# Substitutions in a nanobody against a Nif11 domain-containing protein

The target is a Nif11 domain-containing protein from Selenomonadaceae.

Target sequence: MALDRSAVIDEVQKLVDAPSVYEGLKAKAEVFLEAVDTPQEKSAFRTLIDEIKSDVLTIDQLISFTESADGVALFGAQRAGEYNAAAKQAKEQGEDTCICPACQAGKEILANQAAIVS

Starting nanobody, numbered sequentially rather than by an antibody scheme: EVQLVESGGGVVQPGGSLRLSCAASGSVSSVNFWYWYRQAAGIERELIATILKRTFLAYVDSVKGRFTISRDNSENTMYLQMNSLRAEDTGLYYCAAIVTEDVNGPKYWGQGTLVTVSS

Predicted starting complex, target first:
Amino acid sequence: MALDRSAVIDEVQKLVDAPSVYEGLKAKAEVFLEAVDTPQEKSAFRTLIDEIKSDVLTIDQLISFTESADGVALFGAQRAGEYNAAAKQAKEQGEDTCICPACQAGKEILANQAAIVS
Amino acid sequence: EVQLVESGGGVVQPGGSLRLSCAASGSVSSVNFWYWYRQAAGIERELIATILKRTFLAYVDSVKGRFTISRDNSENTMYLQMNSLRAEDTGLYYCAAIVTEDVNGPKYWGQGTLVTVSS
Repeated sequence: MALDRSAVIDEVQKLVDAPSVYEGLKAKAEVFLEAVDTPQEKSAFRTLIDEIKSDVLTIDQLISFTESADGVALFGAQRAGEYNAAAKQAKEQGEDTCICPACQAGKEILANQAAIVS
Repeated sequence: EVQLVESGGGVVQPGGSLRLSCAASGSVSSVNFWYWYRQAAGIERELIATILKRTFLAYVDSVKGRFTISRDNSENTMYLQMNSLRAEDTGLYYCAAIVTEDVNGPKYWGQGTLVTVSS
């Protein structure tokens, strides 16, 4: 589903509020949020986008992890299998990014960046 | 070669907190996948937390909500903040790292840091 500018801003706020987010990414997200409705909004957003691209796990890495002994140990066999199946299905539909909750805010921001920088 | 050195272990009362660090050095520009394991006496080493790249964090249920993994890329260091510690958290804590893009690639390992939770 395509997101408008307001919804993209909400996704960035979700990223900031996530306890799992890397501090460097959080800091750039906060700079963007402070820049909303200022002349710096688009440039701050582009900086955030570049950070997100370097920070997210790829769908192939997620598939490989959820098949591994480490993934099974961490999630348990059932949850690892569910993540693996979902990741493979998403890849078949063209997804390049991890579908885990932590990566999904980043994915939505990337997918809808035109709502800010168009 | 990459070297990993853990620090921050010690003796703490139940309910207390500790912060572990794992610093990477040597022939490494960045670490792609970081792991914390622990090993209590007489049992197998257990993966308890991971940070894959910079955004994917995961924990085993027994530590979720109490432990927080993080990383500082400028110092090539990973941390484990351990709160609300319990006697069953006692053990030797190891960090591990993969420096390639293969999440199932070979790991470098630290020597471990001892955490003792006792009254």

All structures and binding changes here are computed predictions, unconfirmed by measurement.

## Candidate 1: T to I at position 55

The binder's T55, in CDR2, rests against target D55 and hydrogen-bonds to its backbone. The predicted verdict on isoleucine is stabilizing for binding, and this candidate becomes the template, the design on which further substitutions are made.

I55 reaches target L25, A102 and C103 while still touching D55. Filling this largely nonpolar pocket apparently outweighs the hydrogen bonds lost here and at binder R54.

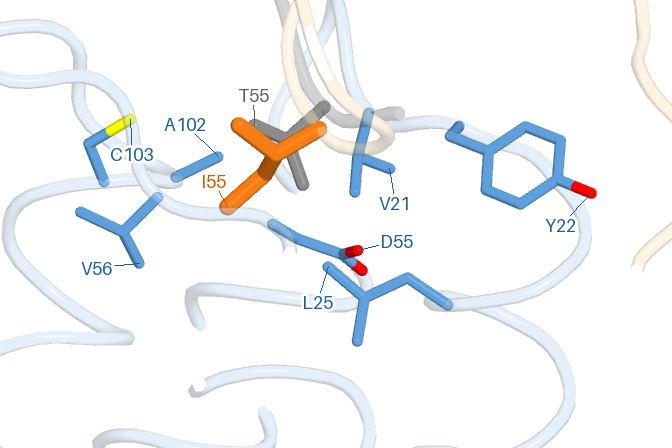
T to I at position 55, with the old side chain gray, the new one orange, and target residues including L25, D55, A102 and C103 blue. Dashes in these pictures mark polar contacts in a single prediction; the discussion ignores those that don't recur across predictions.

## Candidate 2: A to L at position 58, V to I at position 103

Binder A58 touches target L74 and F75, while V103 in CDR3 meets target Q61, S64 and F65. With both substitutions, the binder is predicted to hold more tightly, and both enter the template.

L58 keeps the same partners, and I103 keeps Q61 and F65. Binder I55 gains a backbone hydrogen bond to target Y22, though a salt bridge to target R79 disappears. Larger side chains may cover the hydrophobic surface better, but neither substitution can be credited alone.

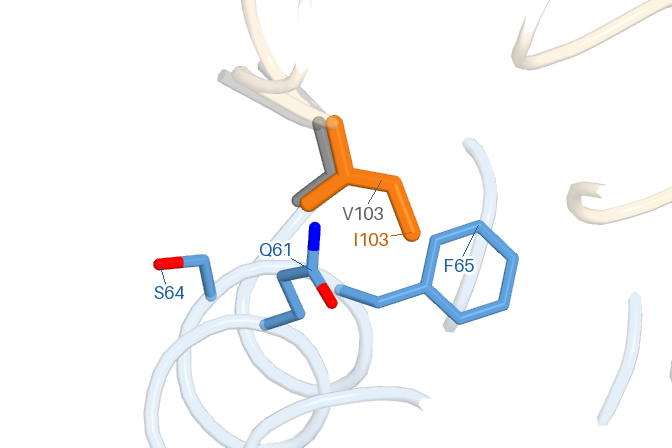
V to I at position 103, beside target Q61, S64 and F65.

## Candidate 3: I to S at position 55

The template's I55 sits among target L25, D55, V56, A102 and C103. For serine, the computed call is strongly unfavorable, so isoleucine stays.

S55 touches only target D55, hydrogen-bonding to its backbone, and loses the backbone bond to Y22. A small polar side chain probably leaves the pocket unfilled.

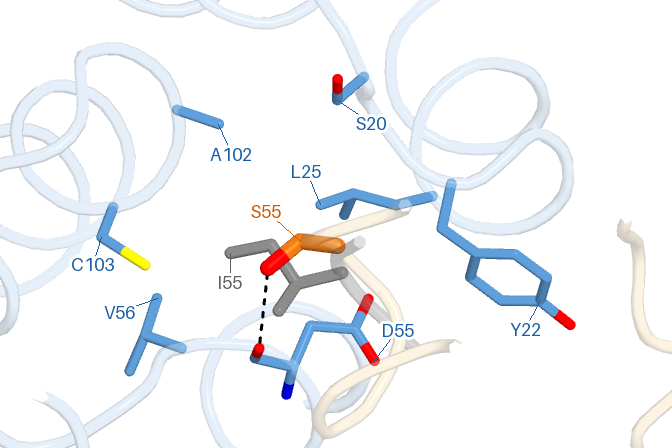
I to S at position 55, with target Y22, L25, D55 and A102.

## Candidate 4: L to W at position 57, E to R at position 101

Binder L57 pairs backbones with target S20 and leans on Y22, while the backbone of binder E101 bonds to target Q61. This candidate is expected to fall far short of the template and is dropped.

W57 touches target Y22 and E23 but loses the S20 bond, whereas R101 keeps its bond to Q61. The bulky indole may disturb the backbone pairing, although the charge reversal could also contribute.

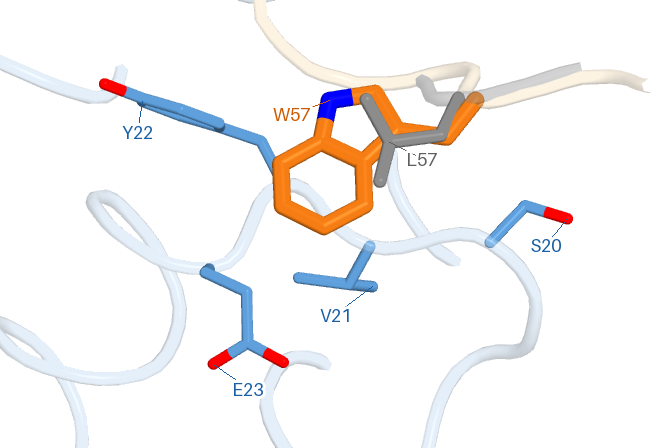
L to W at position 57, with target S20, Y22 and E23.

## Candidate 5: L to T at position 57

Here binder L57, bonded to target S20 and lying against Y22, changes alone. The prediction is strongly stabilizing for binding, and T57 joins the template.

Threonine keeps the same partners, so contacts do not explain the gain. One possibility is that a compact, beta-branched residue favors the extended backbone that pairs with S20.

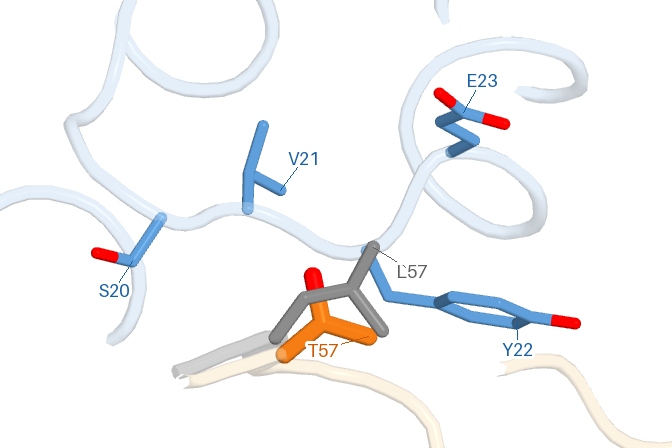
L to T at position 57, alongside target S20 through E23.

## Candidate 6: I to K at position 55

Binder I55 occupies the pocket lined by target L25, V56, A102 and C103. With lysine in place, modelled binding is much looser, and the template stands.

K55 touches only target Y22, without the backbone bond. Burying a charge in the pocket is probably too costly, even though binder R54 gains a salt bridge to target D55.

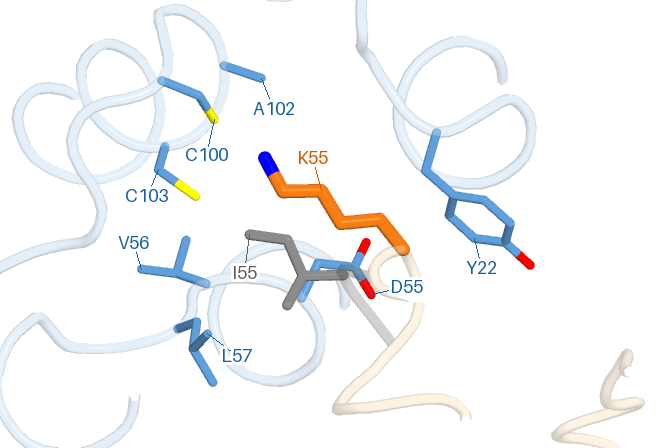
I to K at position 55, with target Y22, V56, A102 and C103.

## Candidate 7: F to I at position 33, Y to H at position 35

In CDR1, F33 only grazes target L57 and Q61, and Y35 just reaches target D70. The computed call on the pair is unfavorable, so neither is kept.

I33 has no consistent target contact, H35 remains marginal, and binder E101 loses a hydrogen bond to target Q61. The original rings may support neighboring loops, but their effects cannot be separated.

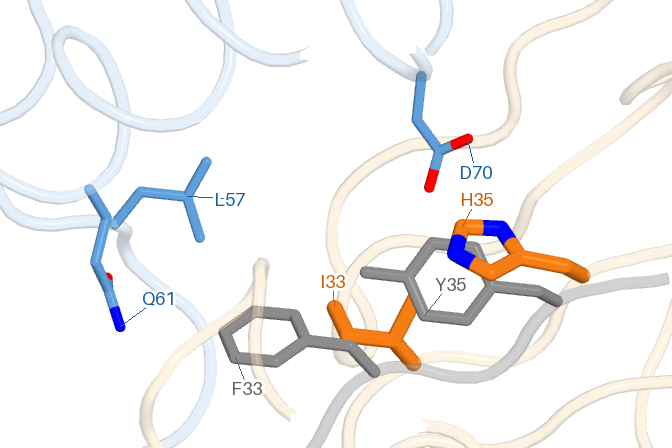
F to I at position 33 and Y to H at position 35, with target L57, Q61 and D70.

## Candidate 8: I to S at position 55

Serine is now tried in the template carrying T57, where I55 still contacts target L25, D55, V56, A102 and C103. The candidate is expected to trail the template badly and is discarded.

This time S55 keeps the backbone bond to target Y22 and also bonds to the D55 backbone. That points to lost nonpolar contact as the likely cost in both serine candidates.

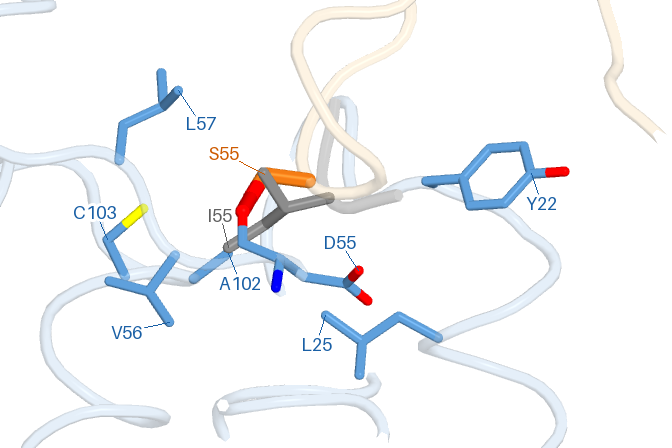
I to S at position 55, with target Y22, L25, D55 and C103.

## Candidate 9: T to H at position 57

Binder T57 pairs with the backbone of target S20 and touches Y22. Histidine is predicted to be strongly destabilizing for binding, so threonine remains.

H57 preserves both interactions, but binder I51, F56 and L58 lose contact with target Y22, S20 and F65, respectively. A larger residue may shift the surrounding CDR2, which would also fit the leucine and tryptophan results.

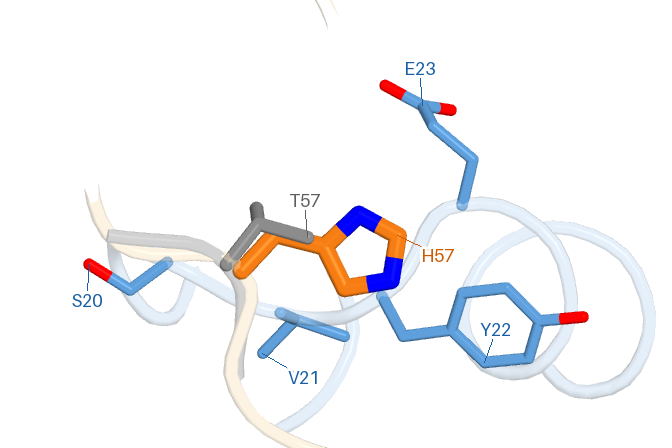
T to H at position 57, near target S20, V21 and Y22.

## Candidate 10: I to T at position 55

This substitution restores the starting residue where I55 meets target L25, V56, A102 and C103. The reverted binder is predicted to bind far more loosely and is set aside.

T55 hydrogen-bonds to the backbones of target Y22 and D55 but gives up the pocket contacts. Since threonine is also beta-branched, isoleucine's advantage probably lies in its size and hydrophobicity.

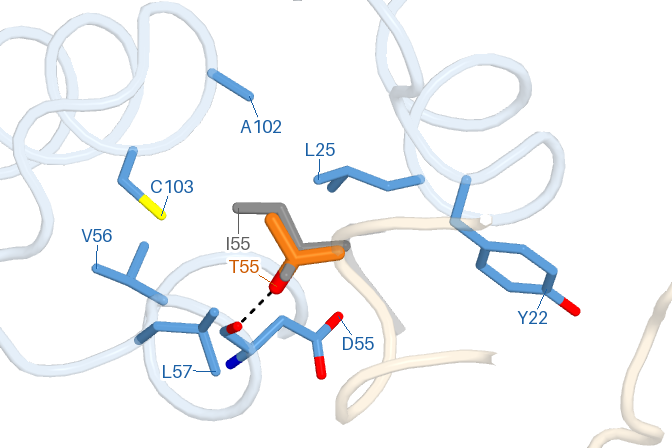
I to T at position 55, with target Y22, L25, D55 and V56.

## Candidate 11: K to R at position 53

Binder K53 lies against target D55 and L57. For arginine the computed call is neutral, and the template keeps lysine.

R53 holds both contacts and adds a hydrogen bond to the backbone of target V56, while binder E101 loses one to target Q61. Either long, positive side chain seems to suit this spot beside an aspartate.

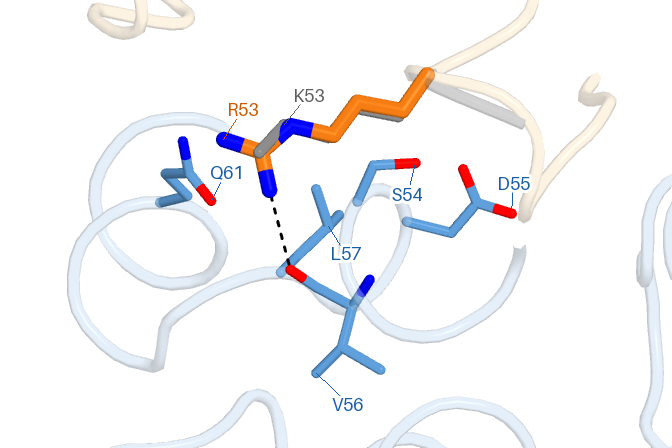
K to R at position 53, with target D55, V56, L57 and Q61.

## Candidate 12: I to L at position 51

Binder I51 contacts target Y22. Given leucine, the candidate is expected to roughly equal the template, which stays unchanged.

L51 meets the same tyrosine, suggesting that either branching pattern supplies enough nonpolar surface.

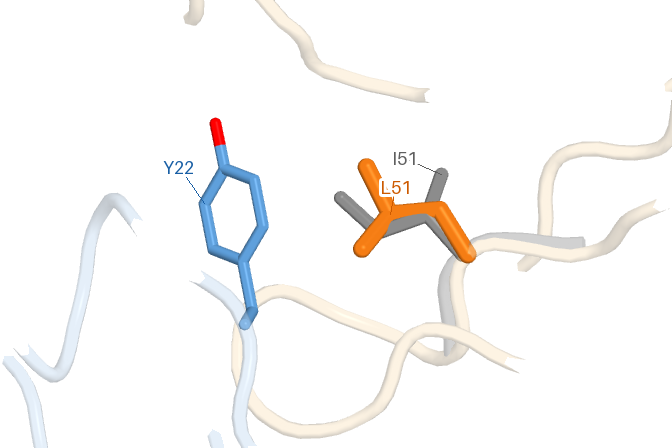
I to L at position 51, beside target Y22.

## Candidate 13: K to W at position 53

The template's K53 runs along target D55 and L57. The predicted verdict on tryptophan is a large loss of binding, and it is not adopted.

W53 keeps target L57 but trades D55 for Q61, where it forms a hydrogen bond. Binder R54 and E101 lose hydrogen bonds to target D55 and Q61, respectively. The rigid ring probably disrupts its neighbors, and losing the positive charge may add to the cost.

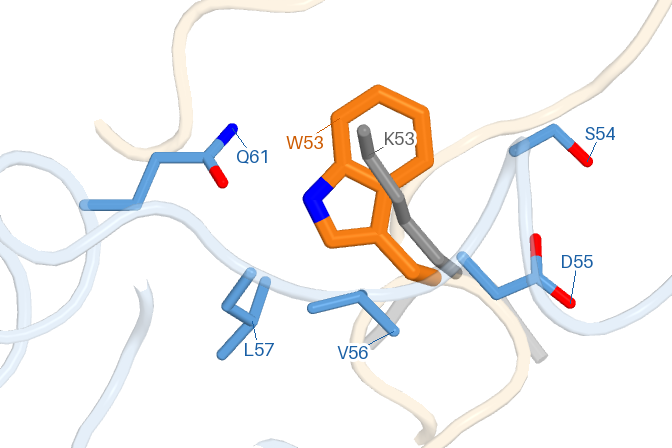
K to W at position 53, with target D55, L57 and Q61.

## Candidate 14: Y to W at position 35

Binder Y35 makes only glancing contact with target D70. With tryptophan, the binder is modelled to bind about as before, so tyrosine stays.

W35 settles against target F65 and D70. Extra contact at this position apparently adds little.

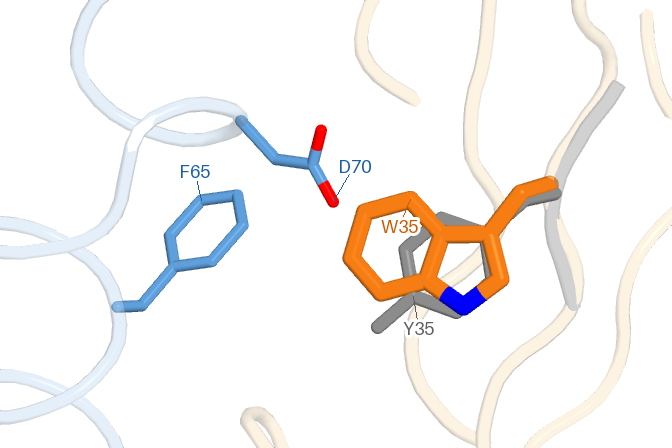
Y to W at position 35, with target F65 and D70.

## Candidate 15: E to L at position 101

Binder E101 hydrogen-bonds to target Q61 through both backbone and side chain. Leucine receives a neutral prediction and is not carried forward.

L101 loses those bonds and merely brushes Q61. They may be worth little overall, as is common where water competes for polar groups.

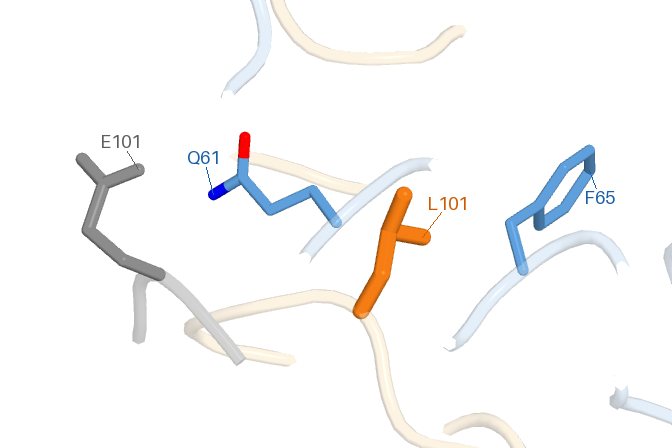
E to L at position 101, with the old binder overlaid on the new pose near target Q61 and F65.

## Candidate 16: L to D at position 52

Binder L52 rests on target F65. With aspartate, the candidate is expected to bind far less well than the template, which keeps leucine.

The complex cannot be modelled reliably, so the new contacts are unknown. A plausible cause is the penalty for placing a carboxylate against a hydrophobic ring.

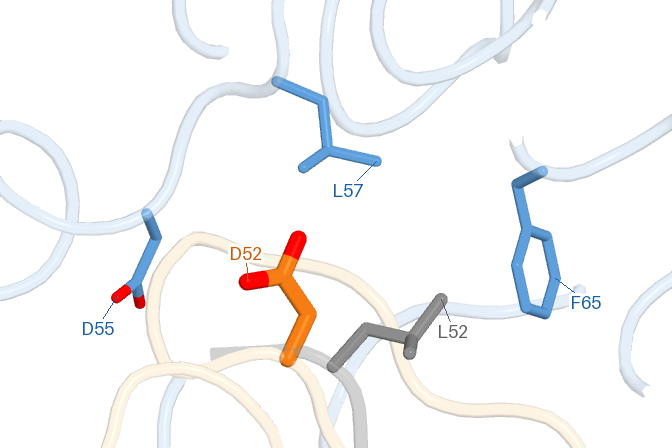
L to D at position 52, with target D55, L57 and F65.

## Candidate 17: Y to R at position 35

The template's Y35 is only just within reach of target D70. The predicted verdict on arginine is neutral, leaving the template as it is.

R35 forms a salt bridge with D70. The cost of desolvating the charges may cancel the benefit, particularly as binder K107 already pairs with that aspartate.

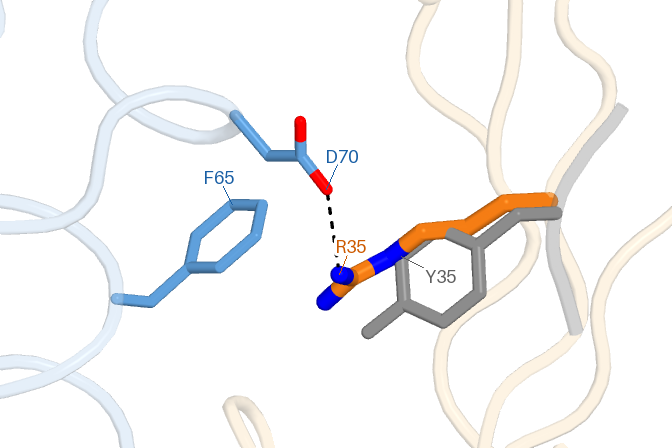
Y to R at position 35, near target F65 and D70.

## Candidate 18: N to Y at position 104

In CDR3, N104 touches target S64 and hydrogen-bonds to its backbone. Once tyrosine is in place, predicted binding loosens, so asparagine is retained.

Y104 keeps those interactions and reaches target S68, but binder I103 loses contact with target Q61. Accommodating the ring may displace the loop.

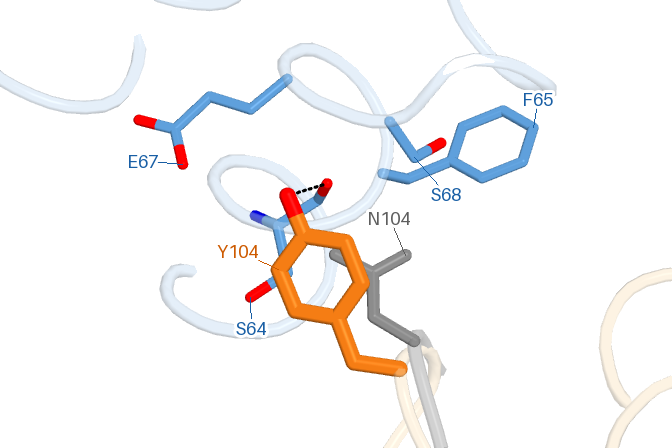
N to Y at position 104, with target S64, F65, E67 and S68.

## Candidate 19: I to M at position 55, F to I at position 56

Binder I55 fills the pocket around target L25, while binder F56 touches target S20, L57, C100, A102 and C103. The computed call on the pair is neutral, and neither is adopted.

M55 reproduces isoleucine's contacts, whereas I56 retains only S20 and C100. Methionine seems a workable hydrophobic filler, although opposing effects of the two substitutions could be cancelling.

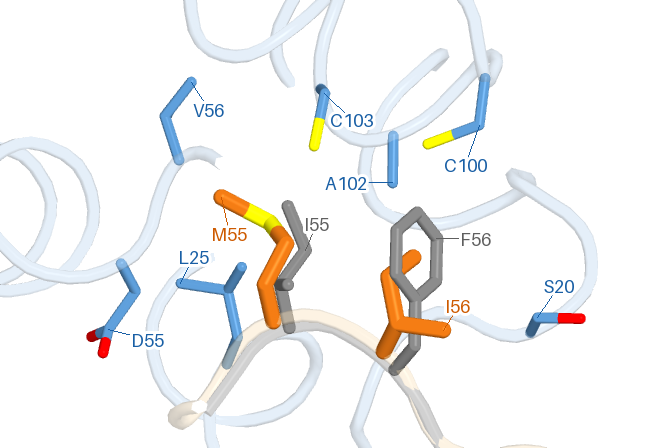
I to M at position 55 and F to I at position 56, with target S20, L25, C100, A102 and C103.

## The resulting design

The best design overall is candidate 5, predicted to bind far better than the start. It carries T to I at position 55, L to T at position 57, A to L at position 58 and V to I at position 103.

Final sequence: EVQLVESGGGVVQPGGSLRLSCAASGSVSSVNFWYWYRQAAGIERELIATILKRIFTLYVDSVKGRFTISRDNSENTMYLQMNSLRAEDTGLYYCAAIVTEDINGPKYWGQGTLVTVSS

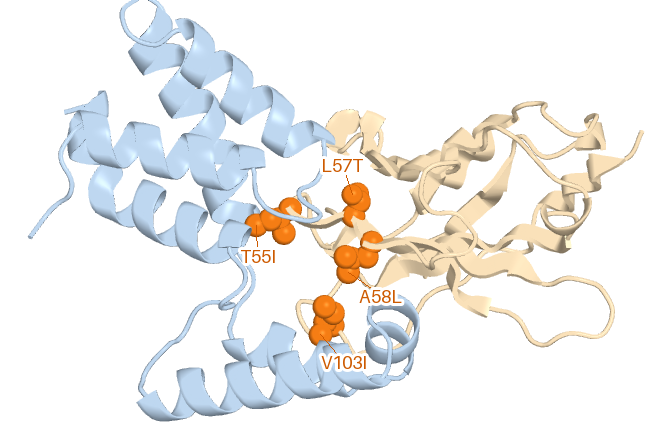
The whole final complex, with the target pale blue, the binder pale orange and side chains that differ from the start as orange spheres.

## What this target wants from a binder

The predictions favor an interface centered on CDR2. Binder position 55 needs a sizable hydrophobic residue for the pocket formed by target L25, V56, A102 and C103. Position 57 does best with compact threonine, its backbone paired with target S20. Position 53 suits lysine or arginine beside target D55, and position 52 suits leucine against target F65.

Binder L58 and I103, favored as a pair, together cover target F65, L74 and F75, while N104 is preferred over tyrosine beside target S64. Binder positions 35, 51 and 101 tolerate the single substitutions tried, without predicted gain.

The predictions argue against small polar residues or lysine at 55, bulky rings at 53, 57 and 104, and aspartate at 52. They favor filling the pocket and preserving the fit of CDR2 over adding hydrogen bonds or salt bridges.